Nanobody designs against Dictyostelium discoideum glutathione S-transferase domain-containing protein DDB_G0274223

Target sequence: MIEINNKVDYIFYTNNTPNTYKIKLILLELEKKHSITFESRYINITKKENYSDEFVKINPNKKVPAIVDQTGEKPFVVFESVSILIYLAQKYNTFLPDFKTNPHENSDVITWAVWQAANLGPAFGQYFHFSYFSPTVQEYSLHRFNNEAQRVLRLLDDRLSVSQYIGGNEFSIADIASAGWLLYLNFAPIYKATKERFPHIFKWLDLINQRDAVKEINQSISEGFKTFNPSALRALFTDDPELINAKAPIGIENVVLKYD

Starting nanobody, numbered sequentially along the chain: QVQLVESGGGLVQAGGSLRLSCAASESISSFRTMGWFRQAPGPEREFVATIYLKSGVTYYRNSVKGRFTISRDNAKNTVYLQMNNMKPEDTAVYYCAARRRPTEKDPIVIEYWGQGTQVTVSS

Folding the sequences together gives this model.
Amino acid sequence: MIEINNKVDYIFYTNNTPNTYKIKLILLELEKKHSITFESRYINITKKENYSDEFVKINPNKKVPAIVDQTGEKPFVVFESVSILIYLAQKYNTFLPDFKTNPHENSDVITWAVWQAANLGPAFGQYFHFSYFSPTVQEYSLHRFNNEAQRVLRLLDDRLSVSQYIGGNEFSIADIASAGWLLYLNFAPIYKATKERFPHIFKWLDLINQRDAVKEINQSISEGFKTFNPSALRALFTDDPELINAKAPIGIENVVLKYD
Amino acid sequence: QVQLVESGGGLVQAGGSLRLSCAASESISSFRTMGWFRQAPGPEREFVATIYLKSGVTYYRNSVKGRFTISRDNAKNTVYLQMNNMKPEDTAVYYCAARRRPTEKDPIVIEYWGQGTQVTVSS
């Protein structure tokens, strides 16, 4: 049974992954705007803590992020990163236009938030895996996911050429969802994403980097980026020490991008 | 109809102290939280301090931690903000806010706001 502690509004199950930064960001924004409070509980996936009997009761999908809402009469669990964003935005009437008064703006924001989870996240995740984590060179997969990452970046850059924020004219959960993955571009030209190639994405990054909550996420990314460890992640999927300790595959500079 | 009335604002020299009061039109025990926000010209309103009215647990914005103290008097239906060692950047309109516990029937957070009191810190 989930324990209510009455000390905080939300318990936030997290670690240093892009999907968890979406939730940290909205909690920090709501802390500033609505004085909400939260307690972070870190789940170490390299030690398989996400498979513990206690955590499986919170999220049967065995992933972070997840939250426990302690503000009501009984604790209520929400998991799936975009579902959590929608839940909190609706609850505080913040970062998502109200459906009854602004149904088209509501739909645009939800569309781009869901688009992130269905397109940007998977594309970047698989691109990153085959470019940097895979213990072997997987040439077709490199081509496939590098090209998908380029398609996603082009689509987003085109969107931001006609819209100040991803979901429309105001900062919303559409921006928060994509920020969990795109803030890494502040630190390296991952995915061959440069200002020359995607000027509107970088204009958007400059804009959101001014937010106090985003600055705190950038600090977390910077600290986590210094501890990159492919071997620990490979050990989750194989016992073969040659695969676990393999050098990273050929870097992105050796991949011929079809759309570039 | 919930009403929150702030008092105690004014002009203070840097390093000085002020105490703000927020009187509620009903028992403050009926709220989940009460707290203080502030707004200077330009930027959005920002959180300053919150008290959980059942437990008495308090939270503060980092920039005021150690200088400001939120407290309550249930008998007077009043929440206080004691502001010590004040700095020019503390200059703002200070707002009292209260929030009820959401229910299954009313899950959206309802916030009640006072009209605000000006605090000015001179150098």
């Amino acid at each position: 049974m989930i324990e209510i502690n009455n000390k905080v509004d939300y318990i936030f199950y997290t670690n240093n992954t892009p999907n968890t930064y979406k939730i940290k960001l909205i909690l920090l924004e709501l802390e500033k705007k609505h004085s909400i409070t939260f307690e972070s509980r870190y789940i170490n996936i390299t030690k398989k803590e996400n498979y513990s009997d206690e955590f499986v009761k919170i999220n049967p999908n065995k992933k972070v992020p997840a939250i426990v809402d302690q503000t009501g009469e009984k604790p209520f669990v929400v998991f799936e990163s975009v579902s959590i964003l929608i839940y909190l935005a609706q609850k505080y009437n913040t970062f998502l236009p109200d459906f009854k008064t602004n149904p088209h703006e509501n739909s645009d924001v939800i569309t781009w938030a869901v688009w992130q989870a269905a397109n940007l996240g998977p594309a970047f995740g698989q691109y990153f895996h085959f470019s940097y984590f895979s213990p072997t060179v997987q040439e077709y997969s490199l081509h496939r996911f590098n090209n998908e990452a380029q398609r996603v970046l082009r689509l987003l850059d085109d969107r931001l050429s006609v819209s100040q924020y991803i979901g429309g004219n105001e900062f919303s959960i559409a921006d928060i969802a994509s920020a969990g993955w795109l803030l890494y571009l502040n630190f390296a030209p991952i995915y061959k994403a440069t200002k020359e190639r995607f000027p509107h994405i970088f204009k958007w990054l400059d804009l959101i980097n001014q937010r106090d909550a985003v600055k705190e996420i950038n600090q977390s990314i910077s600290e986590g980026f210094k501890t990159f460890n492919p071997s620990a992640l490979r050990a989750l999927f194989t016992d073969d020490p040659e695969l676990i300790n393999a050098k990273a595959p050929i870097g992105i500079e050796n991949v011929v991008l079809k759309y570039d | 109809q919930v009403q929150l009335v702030e008092s105690g604002g004014g002009l203070v020299q840097a390093g000085g102290s002020l105490r703000l009061s927020c009187a509620a039109s009903e028992s403050i025990s009926s709220f989940r939280t009460m707290g203080w926000f502030r707004q200077a010209p330009g930027p959005e309103r920002e959180f300053v301090a919150t008290i959980y009215l059942k437990s008495g647990v308090t939270y503060y914005r980092n920039s005021v931690k150690g200088r400001f103290t939120i407290s309550r008097d249930n008998a007077k239906n009043t929440v206080y903000l004691q502001m010590n060692n004040m700095k020019p950047e503390d200059t703002a309109v200070y707002y009292c806010a209260a929030r009820r516990r959401p229910t299954e029937k009313d899950p959206i957070v309802i916030e009640y706001w006072g009209q605000g009191t000006q605090v000015t810190v001179s150098s």

All structures and binding effects described here were computed, and none was measured.

Design 1. The swap was Arg32→Tyr, in the nanobody's CDR1. The arginine had formed a salt bridge with target Asp9 and rested against target Thr71, hydrogen bonding to its backbone. The resulting variant was predicted to associate with the target more readily than the starting baseline. Tyr32 hydrogen bonded to Asp9 and still lay against Thr71. In CDR3, Arg101 gained contact with Thr71 and Pro102 with target Lys91, while Arg99 lost its bond to the backbone of target Ser35. The benefit may have come partly from this resettling of CDR3. Tyr32 was carried forward.

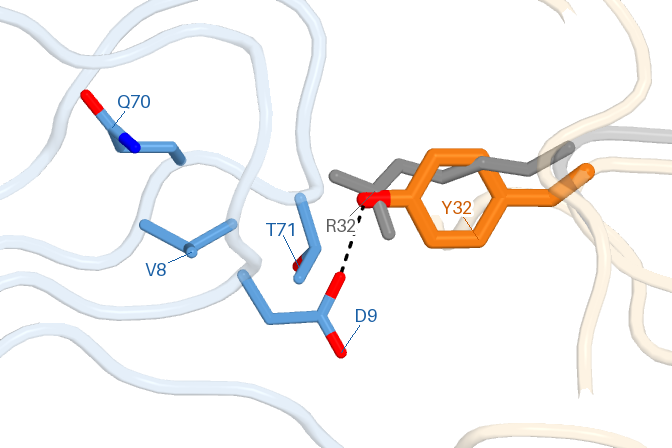
Arg32→Tyr beside target Val8, Asp9, Gln70 and Thr71, with the old side chain gray, the new one orange and target residues blue. Here and below, any dashes link polar atoms that lie close in one sampled model; some don't hold up in repeat predictions, and the text doesn't count them.

Design 2. Tyr32→His replaced the ring that had bonded to target Asp9 and leaned on Thr71. Were the binder to take on this swap, the calculation indicated, the result would be a loss of binding. His32 only grazed both residues. Its shorter side chain probably could not reach as the tyrosine had, and nothing elsewhere made up the difference. The baseline kept Tyr32.

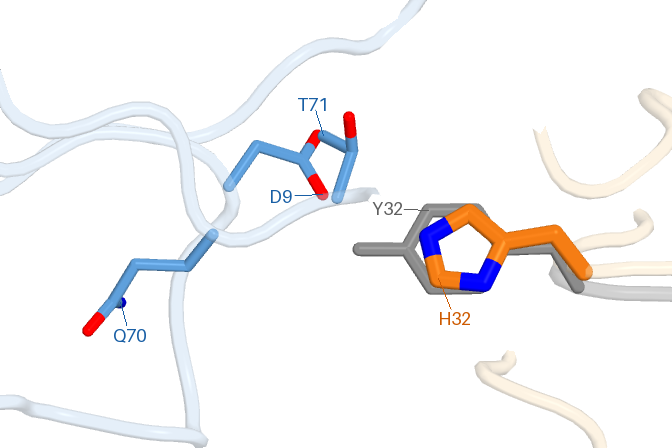
Tyr32→His with target Asp9, Gln70 and Thr71.

Design 3. Tyr52→Arg + Arg101→Trp changed CDR2 and CDR3 together. Tyr52 had lain against target Asp9 and Thr37 and hydrogen bonded to both, while Arg101 had contacted target Thr71 and Gly72 and bonded to their backbone. Predicted binding went down sharply. The model could not place the nanobody reliably, so there were no new contacts to read. Each swap disturbed a hydrogen-bonding side chain, and this design alone could not apportion the damage. Neither was kept.

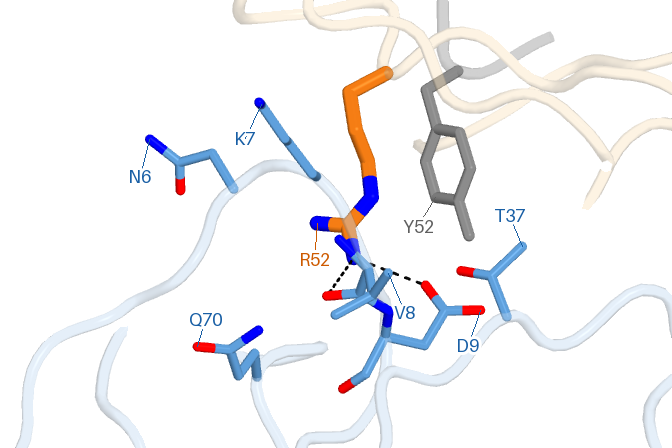
Tyr52→Arg with target Asn6, Lys7, Val8, Asp9, Thr37 and Gln70.

Design 4. Tyr59→Gln altered a CDR2 residue that had rested on target Val8 and Thr37. The variant was expected to bind far less avidly than the baseline. Gln59 retained only the Thr37 contact. Nanobody Tyr52 also stopped packing against Thr37, and Arg101 against target Thr71. A flexible polar side chain apparently covered this patch less well than a flat ring, which may also have steadied its neighbors. The swap was dropped.

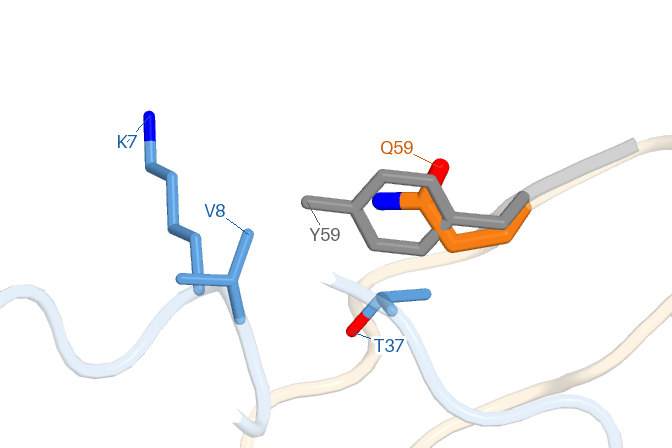
Tyr59→Gln with target Lys7, Val8 and Thr37.

Design 5. Tyr32→Trp + Tyr59→Phe exchanged two rings, the first of which had touched target Asp9 and Thr71 and the second Val8 and Thr37. In the model, this variant associated about as readily as the baseline. Trp32 stayed against Thr71 without the Asp9 hydrogen bond, and Phe59 preserved the tyrosine's contacts. Both swaps could have been neutral, or their effects could have canceled. The baseline was unchanged.

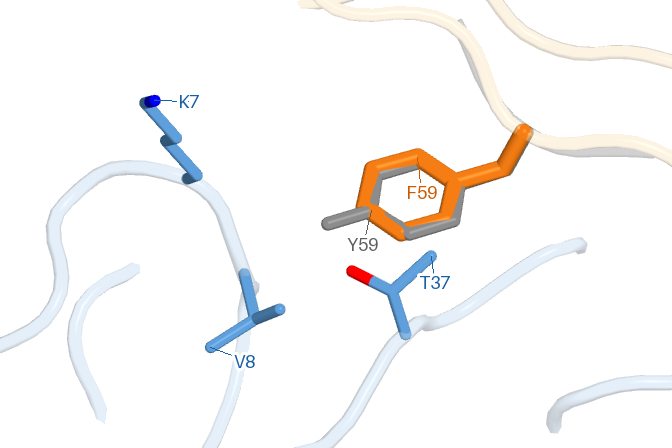
Tyr59→Phe with target Lys7, Val8 and Thr37.

Design 6. The swaps were Tyr32→Ile + Pro107→Phe. Tyr32 had supplied the bond to target Asp9 and contact with Thr71, whereas Pro107, in CDR3, had merely brushed target Lys91. Taking on the pair brought a large predicted loss of binding, and no trustworthy complex emerged. Isoleucine could offer Asp9 no polar partner, and removing a proline could have loosened CDR3, but the two effects were not separable. Both swaps were discarded.

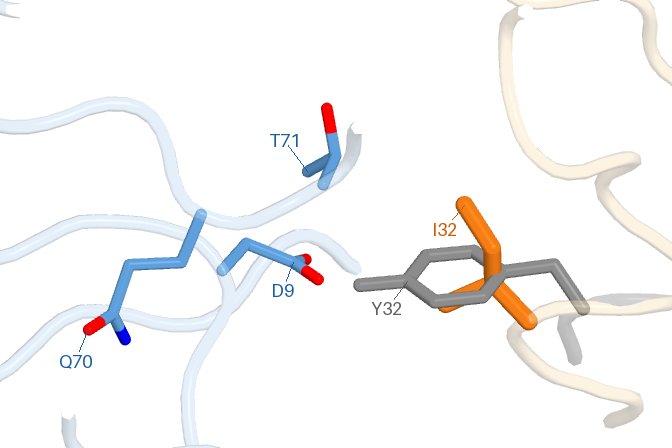
Tyr32→Ile with target Asp9, Gln70 and Thr71.

Design 7. Thr103→Ile + Pro107→Ser changed two CDR3 residues at the fringe of the interface, in faint contact with target Glu73 and Lys91 respectively. Computed binding fell steeply, and the nanobody's position became uncertain. Such light contacts did not explain the fall. Pro107 had also been replaced in design 6, which suggested a role in shaping the loop, although it was never swapped alone. The baseline stood.

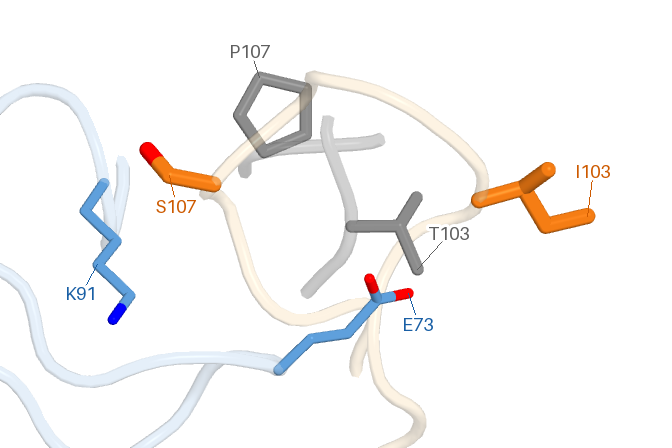
Thr103→Ile + Pro107→Ser, laid onto the baseline's pose, with target Glu73 and Lys91.

Design 8. Glu111→Ser shortened a CDR3 side chain that had pressed against target His34 and hydrogen bonded to it. The variant was predicted to bind less avidly than the baseline. Ser111 made no lasting contact with the target. Serine can form hydrogen bonds, but it probably lacked the length to reach the histidine at the end of its helix. Glu111 was retained.

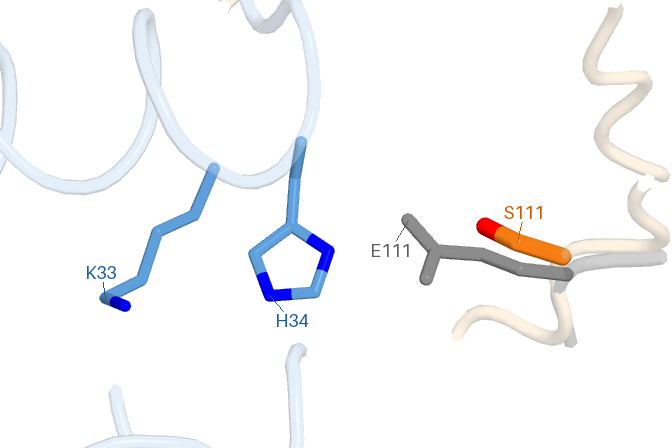
Glu111→Ser with target Lys33 and His34.

Design 9. Arg99→Trp replaced the CDR3 residue that had hydrogen bonded to the backbone of target His34. The modelled variant associated far less readily than the baseline and had no dependable binding geometry. A bulky, rigid indole was presumably a poor substitute for a long, flexible donor reaching toward a backbone carbonyl. Arg99 stayed.

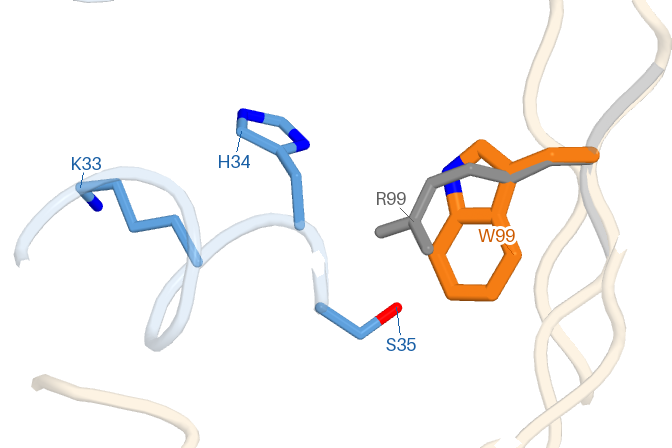
Arg99→Trp, laid onto the baseline's pose, with target Lys33, His34 and Ser35.

Design 10. Tyr52→Arg was made alone, removing the ring that had contacted and hydrogen bonded to target Asp9 and Thr37. The computed result was a large loss of binding, again without a credible placement. This swap was therefore sufficient for a drop like that in design 3, leaving the effect of Arg101→Trp unknown. Arginine might have paired with Asp9, but it apparently could not replace a rigid ring that held its hydroxyl close to both partners. Tyr52 was retained.

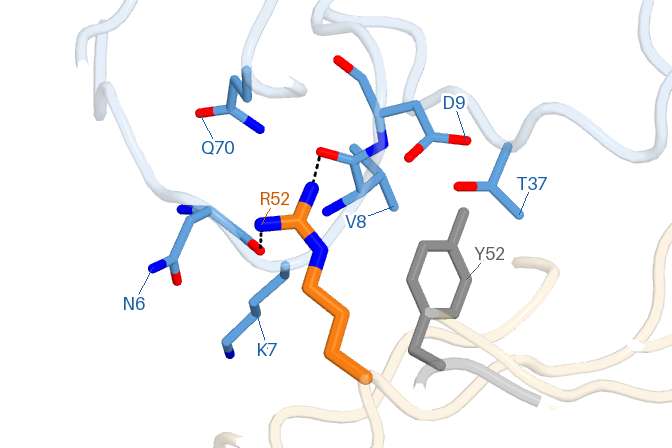
Tyr52→Arg near target Asn6, Lys7, Val8, Asp9, Thr37 and Gln70.

Design 11. Tyr59→Phe, on its own, removed the hydroxyl from the ring lying over target Val8 and Thr37. Predicted binding went up. Phe59 kept those contacts and added one with target Lys7. Together with design 4, this suggested that the patch favored a nonpolar aromatic surface and had no need of the hydroxyl. It also implied that Trp32 had offset the benefit in design 5. Phe59 joined Tyr32 in the baseline.

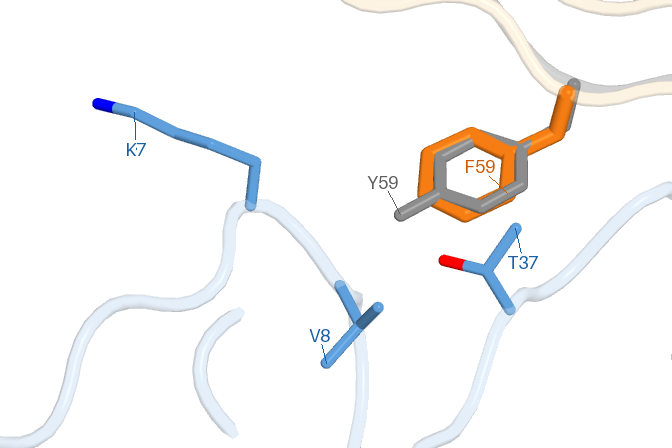
Tyr59→Phe near target Lys7, Val8 and Thr37.

Design 12. The swaps were Tyr32→Gln + Arg100→Glu. Tyr32 had engaged target Asp9 and Thr71, while Arg100, in CDR3, had made no persistent target contact. The variant was expected to bind more avidly than the baseline. Gln32 only skimmed Asp9 and Thr71, and Glu100 did not engage the target either. Nanobody Thr50 gained packing against target Ser35, and Arg99 now formed a salt bridge with Asp9. However, Arg101 lost its bonds to the backbone of target Thr71 and Gly72, Pro102 left target Lys91, and nanobody Glu104 approached the like-charged target Glu73.

These mixed changes did not clearly explain the gain. The charge reversal might have reorganized CDR3, but neither swap could be credited separately. Both were carried forward.

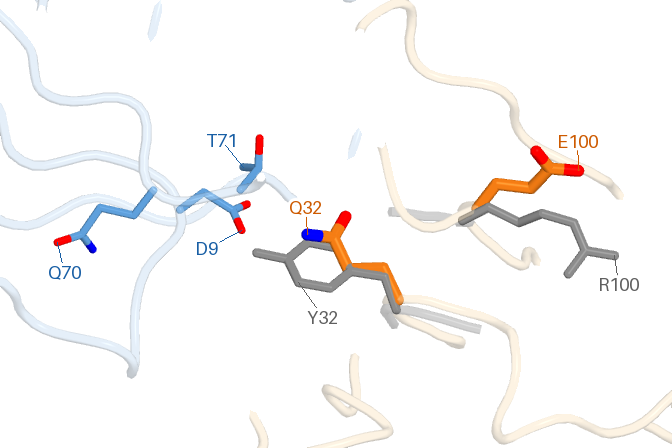
Tyr32→Gln + Arg100→Glu with target Asp9, Gln70 and Thr71.

Design 13. Arg99→Glu reversed the charge of the residue that now paired with target Asp9 and bonded to the His34 backbone. The variant was predicted to associate far less readily than the baseline, and the model found no convincing complex. Glutamate would be expected to repel Asp9 and could not donate a hydrogen bond to a carbonyl. As with tryptophan, the likely problem was the loss of a long, positively charged donor. The swap was dropped.

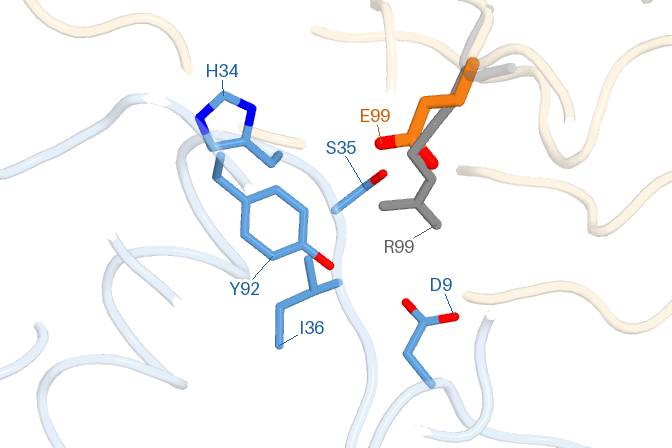
Arg99→Glu, laid onto the baseline's pose, with target Asp9, His34, Ser35, Ile36 and Tyr92.

Design 14. Gln32→Arg restored the starting residue where glutamine had made only glancing contact with target Asp9 and Thr71. The predicted result was a large loss of binding. Arg32 regained its salt bridge with Asp9 and its contact with Thr71, but nanobody Thr50 and Glu111 lost their packing against target Ser35 and His34, respectively. The arginine may have competed with Arg99 for Asp9 or shifted the nanobody away from those residues. As in design 1, the version without this salt bridge fared better. Gln32 stayed.

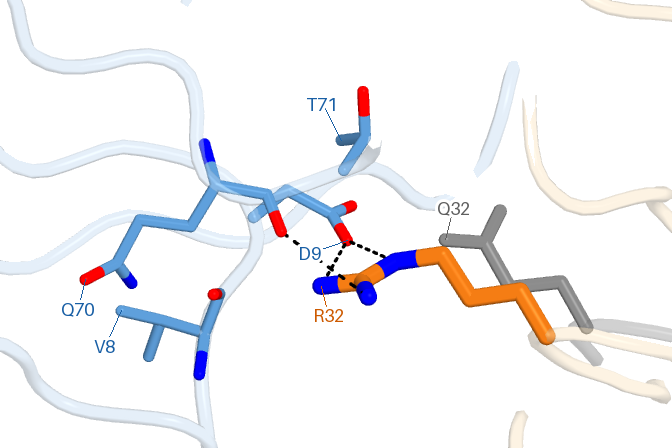
Gln32→Arg with target Val8, Asp9, Gln70 and Thr71.

Design 15. Ile108→Arg changed a CDR3 residue that had lightly touched target Gln90 and Lys91. Computed binding dropped sharply, and the binding mode could not be resolved. A positive charge near Lys91 may have been repelled, or the isoleucine may have supported the loop beside nanobody Val109, which bonded to the Lys91 backbone. The sparse contacts could not settle the question. Ile108 was retained.

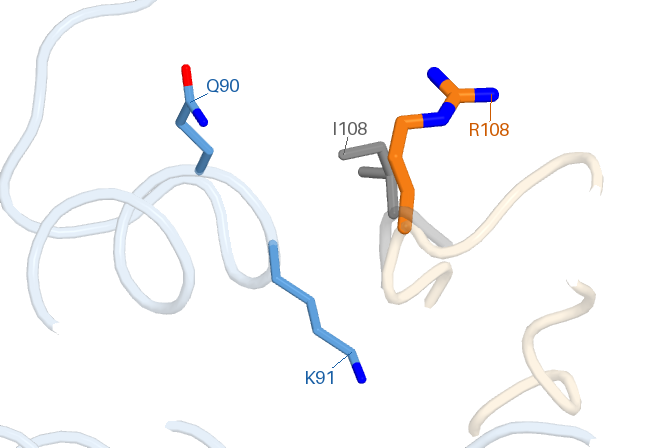
Ile108→Arg with target Gln90 and Lys91.

The best overall was design 12, which differed from the start by Arg32→Gln + Tyr59→Phe + Arg100→Glu. It was predicted to bind far better than the starting nanobody, with a confidently modelled interface.

Final sequence: QVQLVESGGGLVQAGGSLRLSCAASESISSFQTMGWFRQAPGPEREFVATIYLKSGVTFYRNSVKGRFTISRDNAKNTVYLQMNNMKPEDTAVYYCAARERPTEKDPIVIEYWGQGTQVTVSS

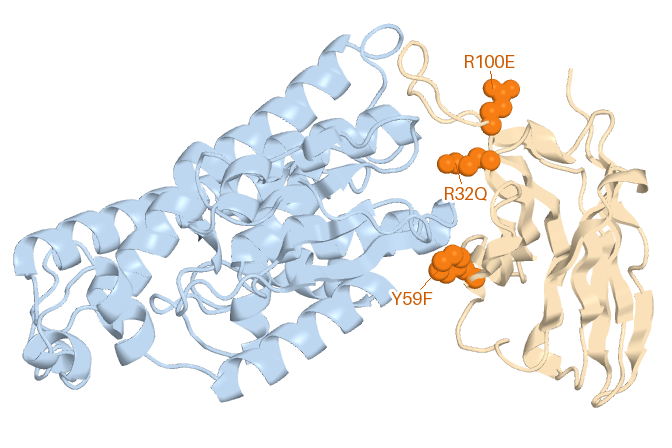
The whole final complex, with the target pale blue, the nanobody pale orange and the side chains that differ from the start as orange spheres.

The predictions favored a binder that engaged target Asp9, His34 and Thr37 with side chains of suitable shape and reach. On the nanobody, that meant a hydroxyl-bearing ring at 52 for Asp9 and Thr37, and a nonpolar ring at 59 over Val8 and Thr37. It also meant arginine at 99 for Asp9 and the His34 backbone, and a long acceptor such as glutamate at 111 for His34. Glutamine at 32 was favored in combination with glutamate at 100.

Other contacts in the final model were never tested by a swap. Nanobody Phe37, Glu46, Phe47 and Thr50 covered target Lys32 through Ser35, and nanobody Val109 lay against target Lys91 and Tyr92. Phe47 and Val109 also made backbone-to-backbone hydrogen bonds with target Lys32 and Lys91, respectively.

The predictions disfavored arginine at nanobody positions 32, 52 and 108, histidine at 32, glutamine at 59, tryptophan or glutamate at 99, and serine at 111. Paired swaps that removed Pro107 also fared poorly. Overall, they favored preserving the lightly contacting CDR3 residues and leaving Arg99 as the charged partner for target Asp9.